Student: A cysteine sits on a helix in the binding site of our target, a GlcG/HbpS family heme-binding protein. Its sequence is: MTYALDSSIAQKLIVCATGMAASEYARPICVAICDDNGFLVAFLREPKSPIRSIAIAQSKAYTAARMSVETAAFHERLLQERLQLGDFCDECLTSLPGGAPVHHHDGRVIGAIGVSGLTADQDQTIATGVSREWSRKIVG

The starting nanobody, numbered sequentially along its chain, is: EVQLVESGGGLVQAGGSLRLFCAASGFTISDYLMAWLRQAPGKRREWVALITTDGFSLYADSVKDRFTISRDNAKNTVSLQMNSLKPEDTAIYFCARIYTSKLDLWGQGTQVTVSS

Folding the sequences together gives this model.
């Protein structure tokens, strides 16, 4: 047991994501945080966020953890390699942008964040920004 | 009466620095996420920086590594140190309080003008 993403860290990541969304986009979101295996650690639905975002945010976090990449990058890979999600034999994957891995300061993936409720690019901007700033704070 | 009052704005040459201050009255900032936003003429309001109750900070990509947000809970103030200023940073800067995932209080703003 080393640097597992615990519920305290997960709650802070959620606060950062919703704060960023409120400040920049003024729209409600769903945020999911999972560990490095893709198991859900924490989830928040802001009231009035789209109901479909509940499952989508979780799938984005799961995918980012399992594939160790931002889901926007996974989406680009599928297009470039002419692959489909079914090729990966995992029904929980999504190619929708808005997921990002969370890294330990040694570079290892310790979990992931998934954001849904805005446009795909906006969701990805939040997920990337929160995960990147968290990794910088841990290292610094 | 709860309010936020920004100060420290002004005219500065490109490459220069300014420090903005935000004083809260009528409530204590220790329980709230605090943010800086800015709005240039004819542009939408954009987020600049955010600081959590325990001091964790986030920045917009456009200001990352140049701006530093900090809070002083004892003085009930938030500040924004702005270094390496660019003409694109010209805007009215607003301090804001975030509660329950909403901006529920902000000030009148302070003008920052960066000349080339």
């Amino acid at each position: 047991m080393t640097y597992a993403l615990d519920s305290s860290i997960a709650q802070k990541l959620i606060v950062c994501a919703t704060g960023m969304a409120a400040s920049e986009y003024a729209r409600p979101i769903c945020v999911a945080i999972c560990d490095d295996n893709g198991f859900l650690v924490a989830f928040l639905r802001e009231p009035k966020s789209p109901i479909r975002s509940i499952a989508i945010a979780q799938s984005k976090a799961y995918t980012a953890a399992r594939m160790s990449v931002e889901t926007a990058a996974f989406h680009e890979r599928l297009l470039q390699e002419r692959l489909q999600l079914g090729d990966f034999c995992d029904e929980c994957l999504t190619s929708l942008p808005g997921g990002a891995p969370v890294h330990h300061h040694d570079g290892r993936v310790i979990g992931a964040i998934g954001v849904s409720g805005l446009t795909a690019d906006q969701d990805q901007t939040i997920a990337t920004g929160v995960s990147r700033e968290w990794s910088r704070k841990i290292v610094g | 009466e709860v309010q936020l009052v920004e100060s420290g704005g002004g005219l500065v040459q490109a490459g220069g620095s300014l420090r903005l201050f935000c004083a809260a009255s009528g409530f204590t900032i220790s329980d709230y996420l605090m943010a800086w936003l800015r709005q240039a003429p004819g542009k939408r309001r954009e987020w600049v920086a955010l600081i959590t109750t325990d001091g964790f900070s986030l920045y917009a990509d456009s200001v990352k590594d140049r701006f530093t947000i900090s809070r002083d809970n004892a003085k009930n103030t938030v500040s924004l140190q702005m270094n390496s200023l660019k003409p694109e940073d010209t805007a009215i800067y607003f301090c804001a309080r975030i509660y329950t995932s909403k901006l529920d209080l902000w000030g009148q703003g302070t003008q920052v003008t960066v000349s080339s």

Tutor: All structures and binding changes here come from computer prediction, not from the lab.

Student: The binder's Thr52, in CDR2, only grazes target Cys16. What is the expected binding outcome of Thr52Ile?

Tutor: Probably much improved binding, so this becomes the running best. Ile52 rests against target Val15 and Cys16, and binder Phe56 gains contact with target Glu133. A larger, nonpolar side chain likely suits this hydrophobic patch.

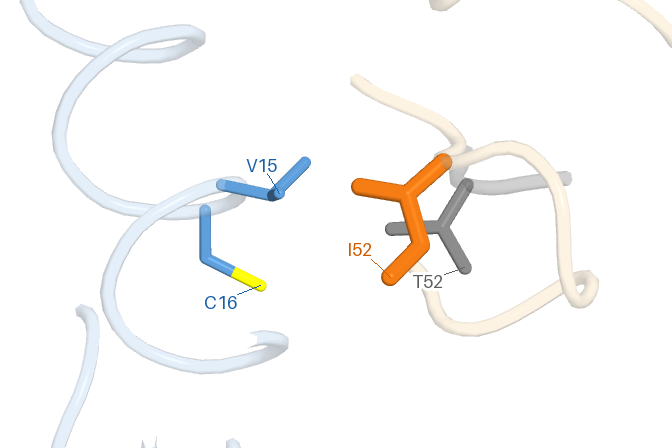
Thr52Ile by target Val15 and Cys16, with the old side chain gray, the new one orange and target residues blue. Each close-up shows one of several predicted models, with close polar atoms joined by dashes; only those that persist from model to model count as bonds in the text.

Student: Binder Asp54, also in CDR2, leans on target Lys12 and forms a salt bridge with it. What's the verdict on Asp54Glu?

Tutor: Unfavourable, with far weaker predicted binding. Glu54 keeps the charge but finds no lasting partner, perhaps because its extra length misplaces the carboxylate.

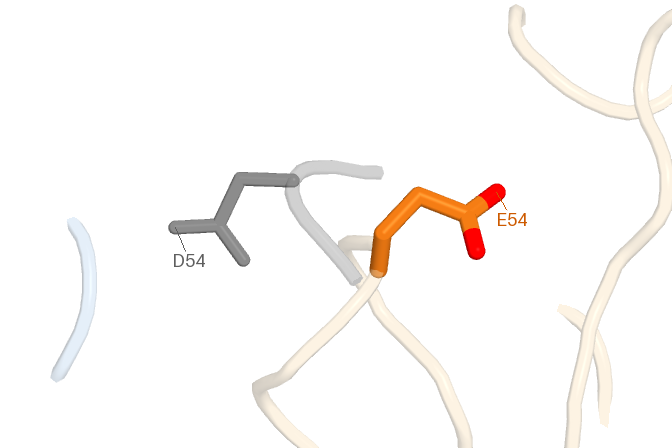
Asp54Glu, with the old binder laid onto the new pose and no target residue near enough to draw.

Student: In CDR3, binder Ile98 lies against target Gly19. Would swapping the running best for the Ile98Pro variant improve our hit?

Tutor: No, a large predicted setback. Pro98 merely brushes target Ala22 and Ser23, the pose shifts, and binder Ile52 and Leu58 leave Cys16. Proline probably cannot cover the helix surface that glycine leaves open.

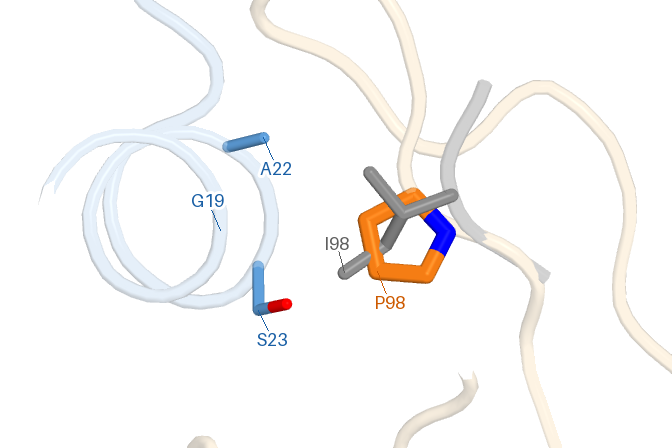
Ile98Pro near target Gly19, Ala22 and Ser23.

Student: Binder Ile52 touches target Val15 and Cys16. Is the Ile52Ala variant predicted to bind less well than the running best?

Tutor: Yes, much weaker binding is predicted. No reliable pose emerges; presumably a methyl group is too small for the patch.

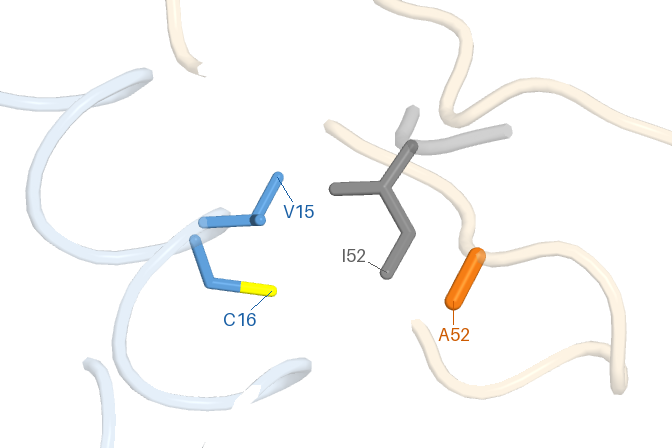
Ile52Ala by target Val15 and Cys16.

Student: Binder Phe56, in CDR2, contacts target Cys16, Glu133, Trp134 and Lys137, while Ser101, in CDR3, hydrogen-bonds to target Glu46. With Phe56Leu and Ser101Leu together, is the binder expected to become less sticky?

Tutor: Yes, it is predicted to be far less sticky, and cannot be placed with confidence. An aromatic ring and a hydroxyl vanish together, so neither replacement can be singled out.

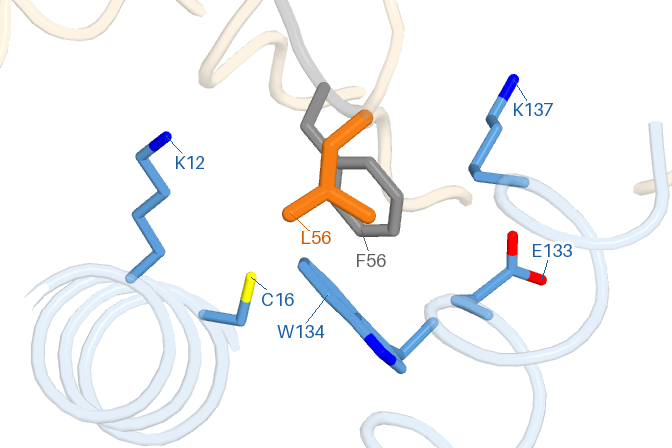
Phe56Leu amid target Lys12, Cys16, Glu133, Trp134 and Lys137.

Student: Binder Leu58, in CDR2, nestles against target Cys16, Val130 and Glu133. What should we expect of Leu58Phe?

Tutor: Probably diminished binding. Phe58 keeps Cys16 and Glu133 but misses Val130, and binder Ile52 and Phe56 lose Cys16. The rigid ring may fit poorly between the helices.

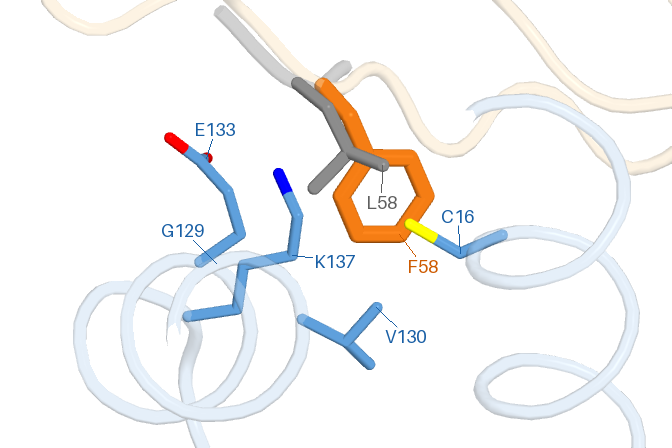
Leu58Phe near target Cys16, Val130 and Glu133.

Student: Binder Thr100, in CDR3, has no consistent target contact. What's the verdict on Thr100Gly?

Tutor: Favourable: predicted binding improves, giving a new running best. Gly100 has no firm contact either, but neighbouring Ser101 now meets target Pro28. Glycine may let the loop settle closer.

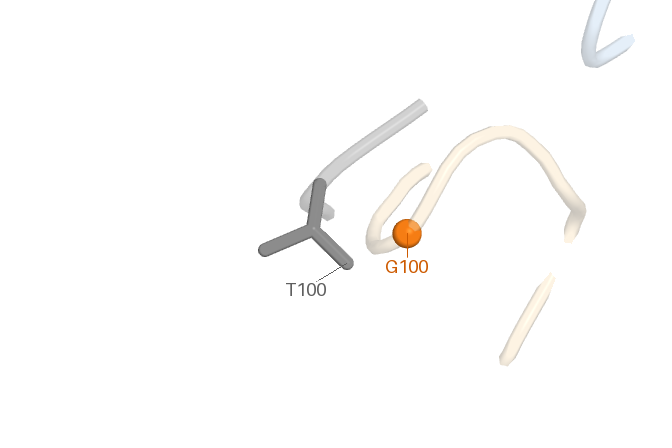
Thr100Gly, with no target residue near enough to draw.

Student: Binder Phe56 sits against target Cys16, Trp134 and Lys137, and Ser101 engages target Pro28 and Glu46. Would Phe56Tyr with Ser101Lys improve our hit?

Tutor: No, the model predicts a severe setback, with no trustworthy pose. The added hydroxyl or the long, charged lysine could be responsible; this step cannot separate them.

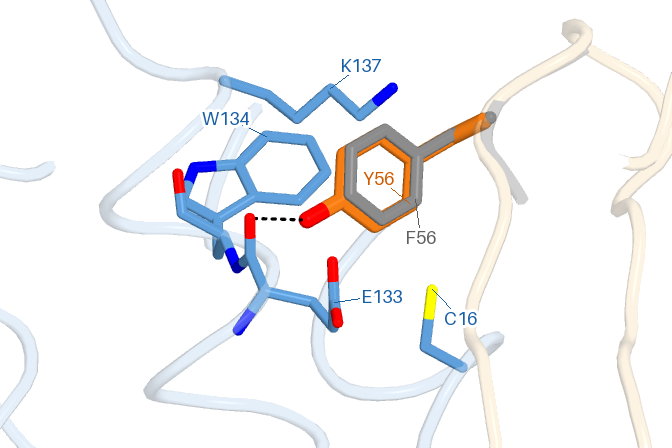
Phe56Tyr amid target Cys16, Glu133, Trp134 and Lys137.

Student: Back to binder Ile52, on target Val15 and Cys16. Would the Ile52Gly variant be expected to bind less well?

Tutor: Yes, far weaker binding is expected, with the docking left uncertain. Alongside threonine and alanine, this suggests that the position needs nonpolar bulk.

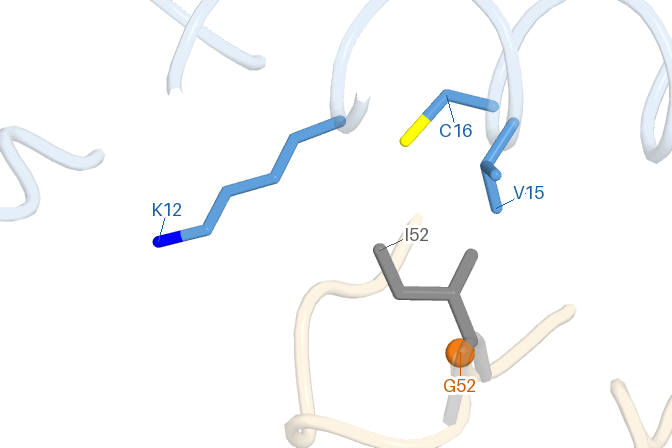
Ile52Gly near target Lys12, Val15 and Cys16.

Student: Binder Asp54 pairs with target Lys12. With Asp54Phe, does the modelled binder become less sticky?

Tutor: Yes, much less sticky by prediction, and no dependable pose is found. Phenylalanine cannot form a salt bridge, and like glutamate it may be too long here.

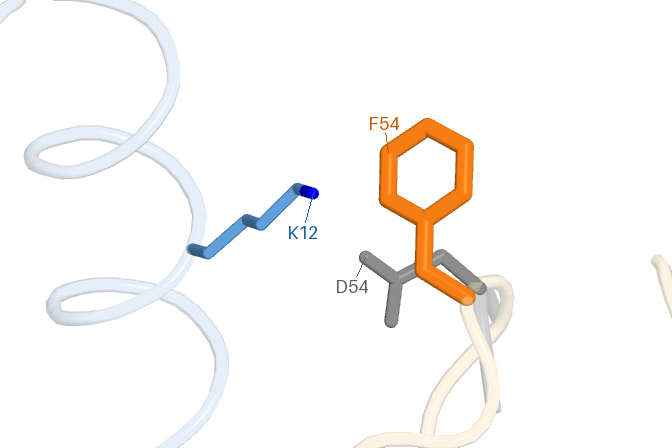
Asp54Phe by target Lys12, with the variant laid onto the earlier design's pose.

Student: Binder Ser101 touches target Pro28 and hydrogen-bonds to Glu46. What is the expected outcome of Ser101Tyr?

Tutor: Probably little change in binding, so serine stays. Tyr101 gives up the hydrogen bond but lies along the target loop at Ala26, Arg27 and Pro28, plausibly an even trade.

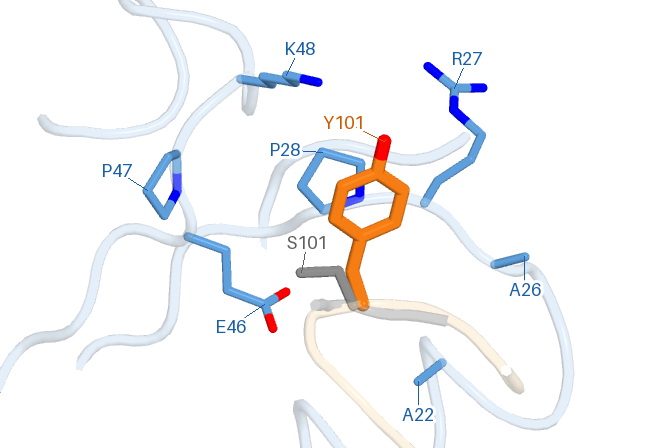
Ser101Tyr near target Ala26, Arg27, Pro28 and Glu46.

Student: Binder Asp54 still has its salt bridge to target Lys12. What's the verdict on Asp54Glu now that Gly100 is present?

Tutor: Unfavourable, with much weaker predicted binding. Glu54 has no stable contact, binder Trp47 loses target Met20, and binder Ser57 loses a hydrogen bond to target Lys137. The disturbance seems to spread.

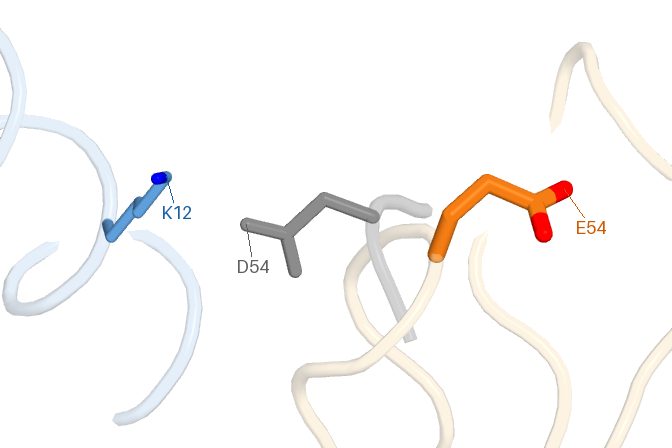
Asp54Glu by target Lys12.

Student: Binder Leu58 contacts target Cys16, Val130 and Glu133. Would switching to Leu58Thr improve our hit?

Tutor: No, a predicted setback. Thr58 retains Cys16 and Glu133 but not Val130, and binder Lys64 loses its salt bridge to Glu133. Both a larger and a smaller residue miss Val130, so leucine's shape probably matters.

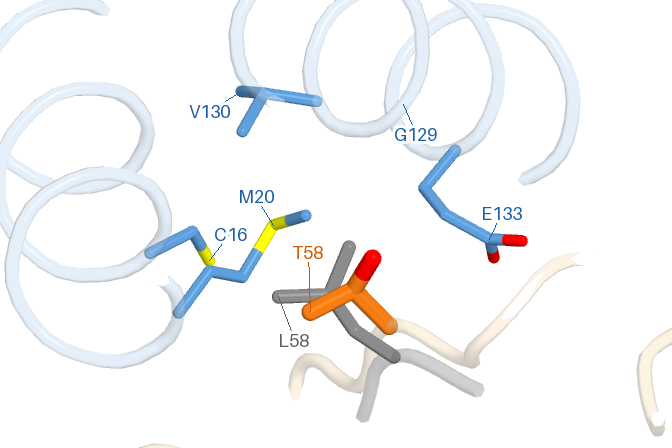
Leu58Thr near target Cys16, Met20, Val130 and Glu133.

Student: In CDR2, binder Ser57 hydrogen-bonds to target Lys137, including through backbone, while Tyr59 skims target Glu133 and Lys137. Is the variant with Ser57Gly and Tyr59Asn predicted to bind less well?

Tutor: No; better binding is predicted, and both join the running best. Gly57 keeps the backbone bond to Lys137, Asn59 adds one to Glu133, and binder Leu50 reaches target Met20. Binder Lys64 loses its salt bridge to Glu133, but also moves clear of the like-charged target Arg136. Smaller side chains may let the backbone approach, though neither replacement can take the credit alone.

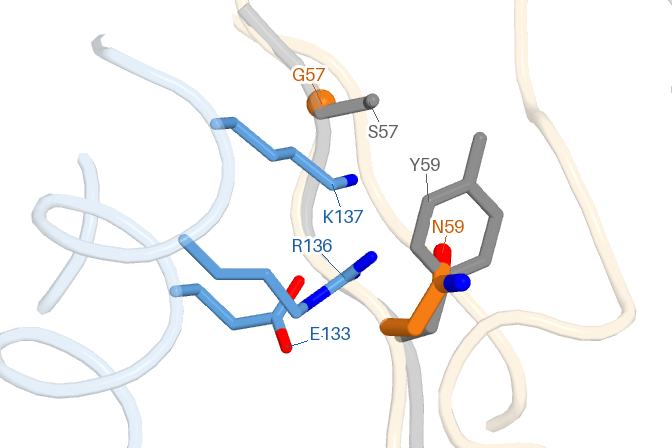
Ser57Gly and Tyr59Asn near target Glu133, Arg136 and Lys137.

Student: Binder Leu103, in CDR3, rests on target Ser23. With Leu103Tyr, is the binder expected to become less sticky?

Tutor: Yes, less sticky in the model. Tyr103 adds hydrogen bonds to Ser23, but binder Trp47 loses its backbone bond to target Glu24, Leu58 leaves Val130, and binder Asp61 loses its salt bridge to target Arg132. The ring may nudge the binder out of place.

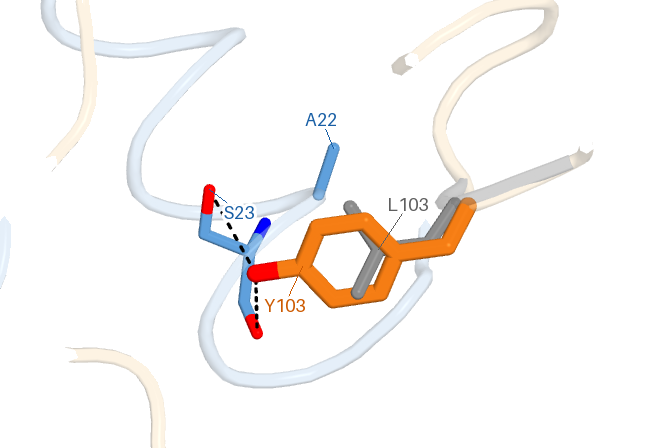
Leu103Tyr by target Ala22 and Ser23.

Student: And what is the expected outcome of Leu103Ile, at that same contact with Ser23?

Tutor: Probably about the same binding, so leucine stays. Ile103 still touches Ser23, though binder Leu50 loses target Met20. Similar size and chemistry likely make it tolerable.

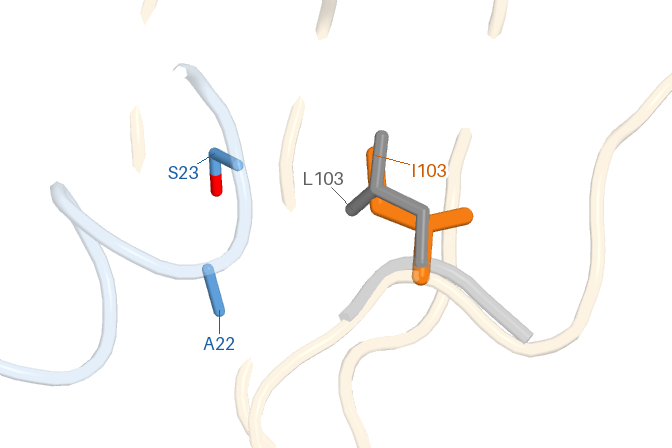
Leu103Ile by target Ala22 and Ser23.

Student: Binder Ile98 covers target Gly19. What's the verdict on Ile98Met?

Tutor: Unfavourable, with weaker predicted binding. Met98 reaches Gly19 and Ala22, but binder Leu33, Ser101 and Lys102 lose target Val15, Pro28 and Ala26, respectively. Isoleucine's branched shape may seat the loop better than methionine or proline does.

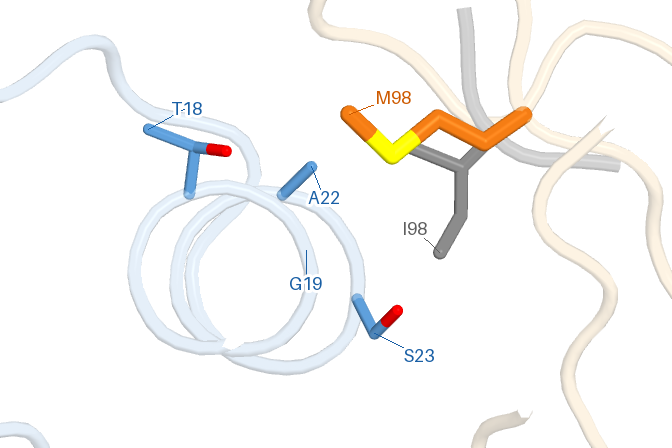
Ile98Met near target Gly19, Ala22 and Ser23.

Student: Binder Asp54 remains paired with target Lys12. With Gly57 and Asn59 present, would Asp54Glu improve our hit?

Tutor: No, a major predicted setback. Glu54 again holds nothing steadily, while binder Leu50, Leu58 and Asn59 lose their respective contacts with Met20, Val130 and Glu133. Charge alone appears insufficient.

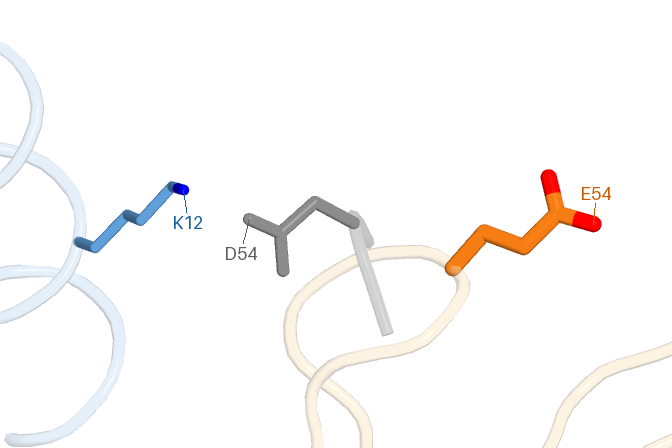
Asp54Glu by target Lys12.

Student: Which design is best overall?

Tutor: The one carrying Thr52Ile, Thr100Gly, Ser57Gly and Tyr59Asn. It has a confidently modelled interface and far better predicted binding than the start: EVQLVESGGGLVQAGGSLRLFCAASGFTISDYLMAWLRQAPGKRREWVALIITDGFGLNADSVKDRFTISRDNAKNTVSLQMNSLKPEDTAIYFCARIYGSKLDLWGQGTQVTVSS

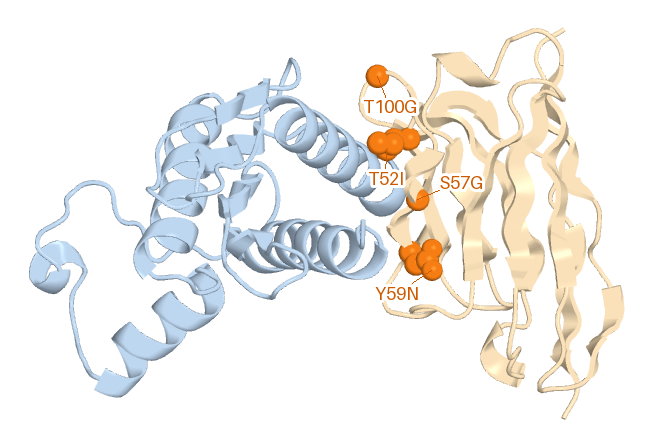
The final complex, target pale blue and binder pale orange, with side chains that differ from the start as orange spheres.

Student: So what does this target want from a binder?

Tutor: The predictions favor well-fitted nonpolar side chains on its helices: Ile52 on target Val15 and Cys16, Leu58 reaching Val130, Ile98 over Gly19, and leucine or isoleucine at 103 against Ser23. Binder Phe56 by target Trp134 and Trp47 by Met20 and Glu24 also carry the interface, though neither is varied alone.

They also favor a short acid, Asp54, facing target Lys12, glycine at binder position 100, and Gly57 with Asn59 bonding through backbone to target Lys137 and Glu133. Binder position 101 accepts serine or tyrosine. They argue against shrinking binder position 52, lengthening 54, phenylalanine or threonine at 58, proline or methionine at 98, tyrosine at 103, and the paired replacements tried at 56 and 101.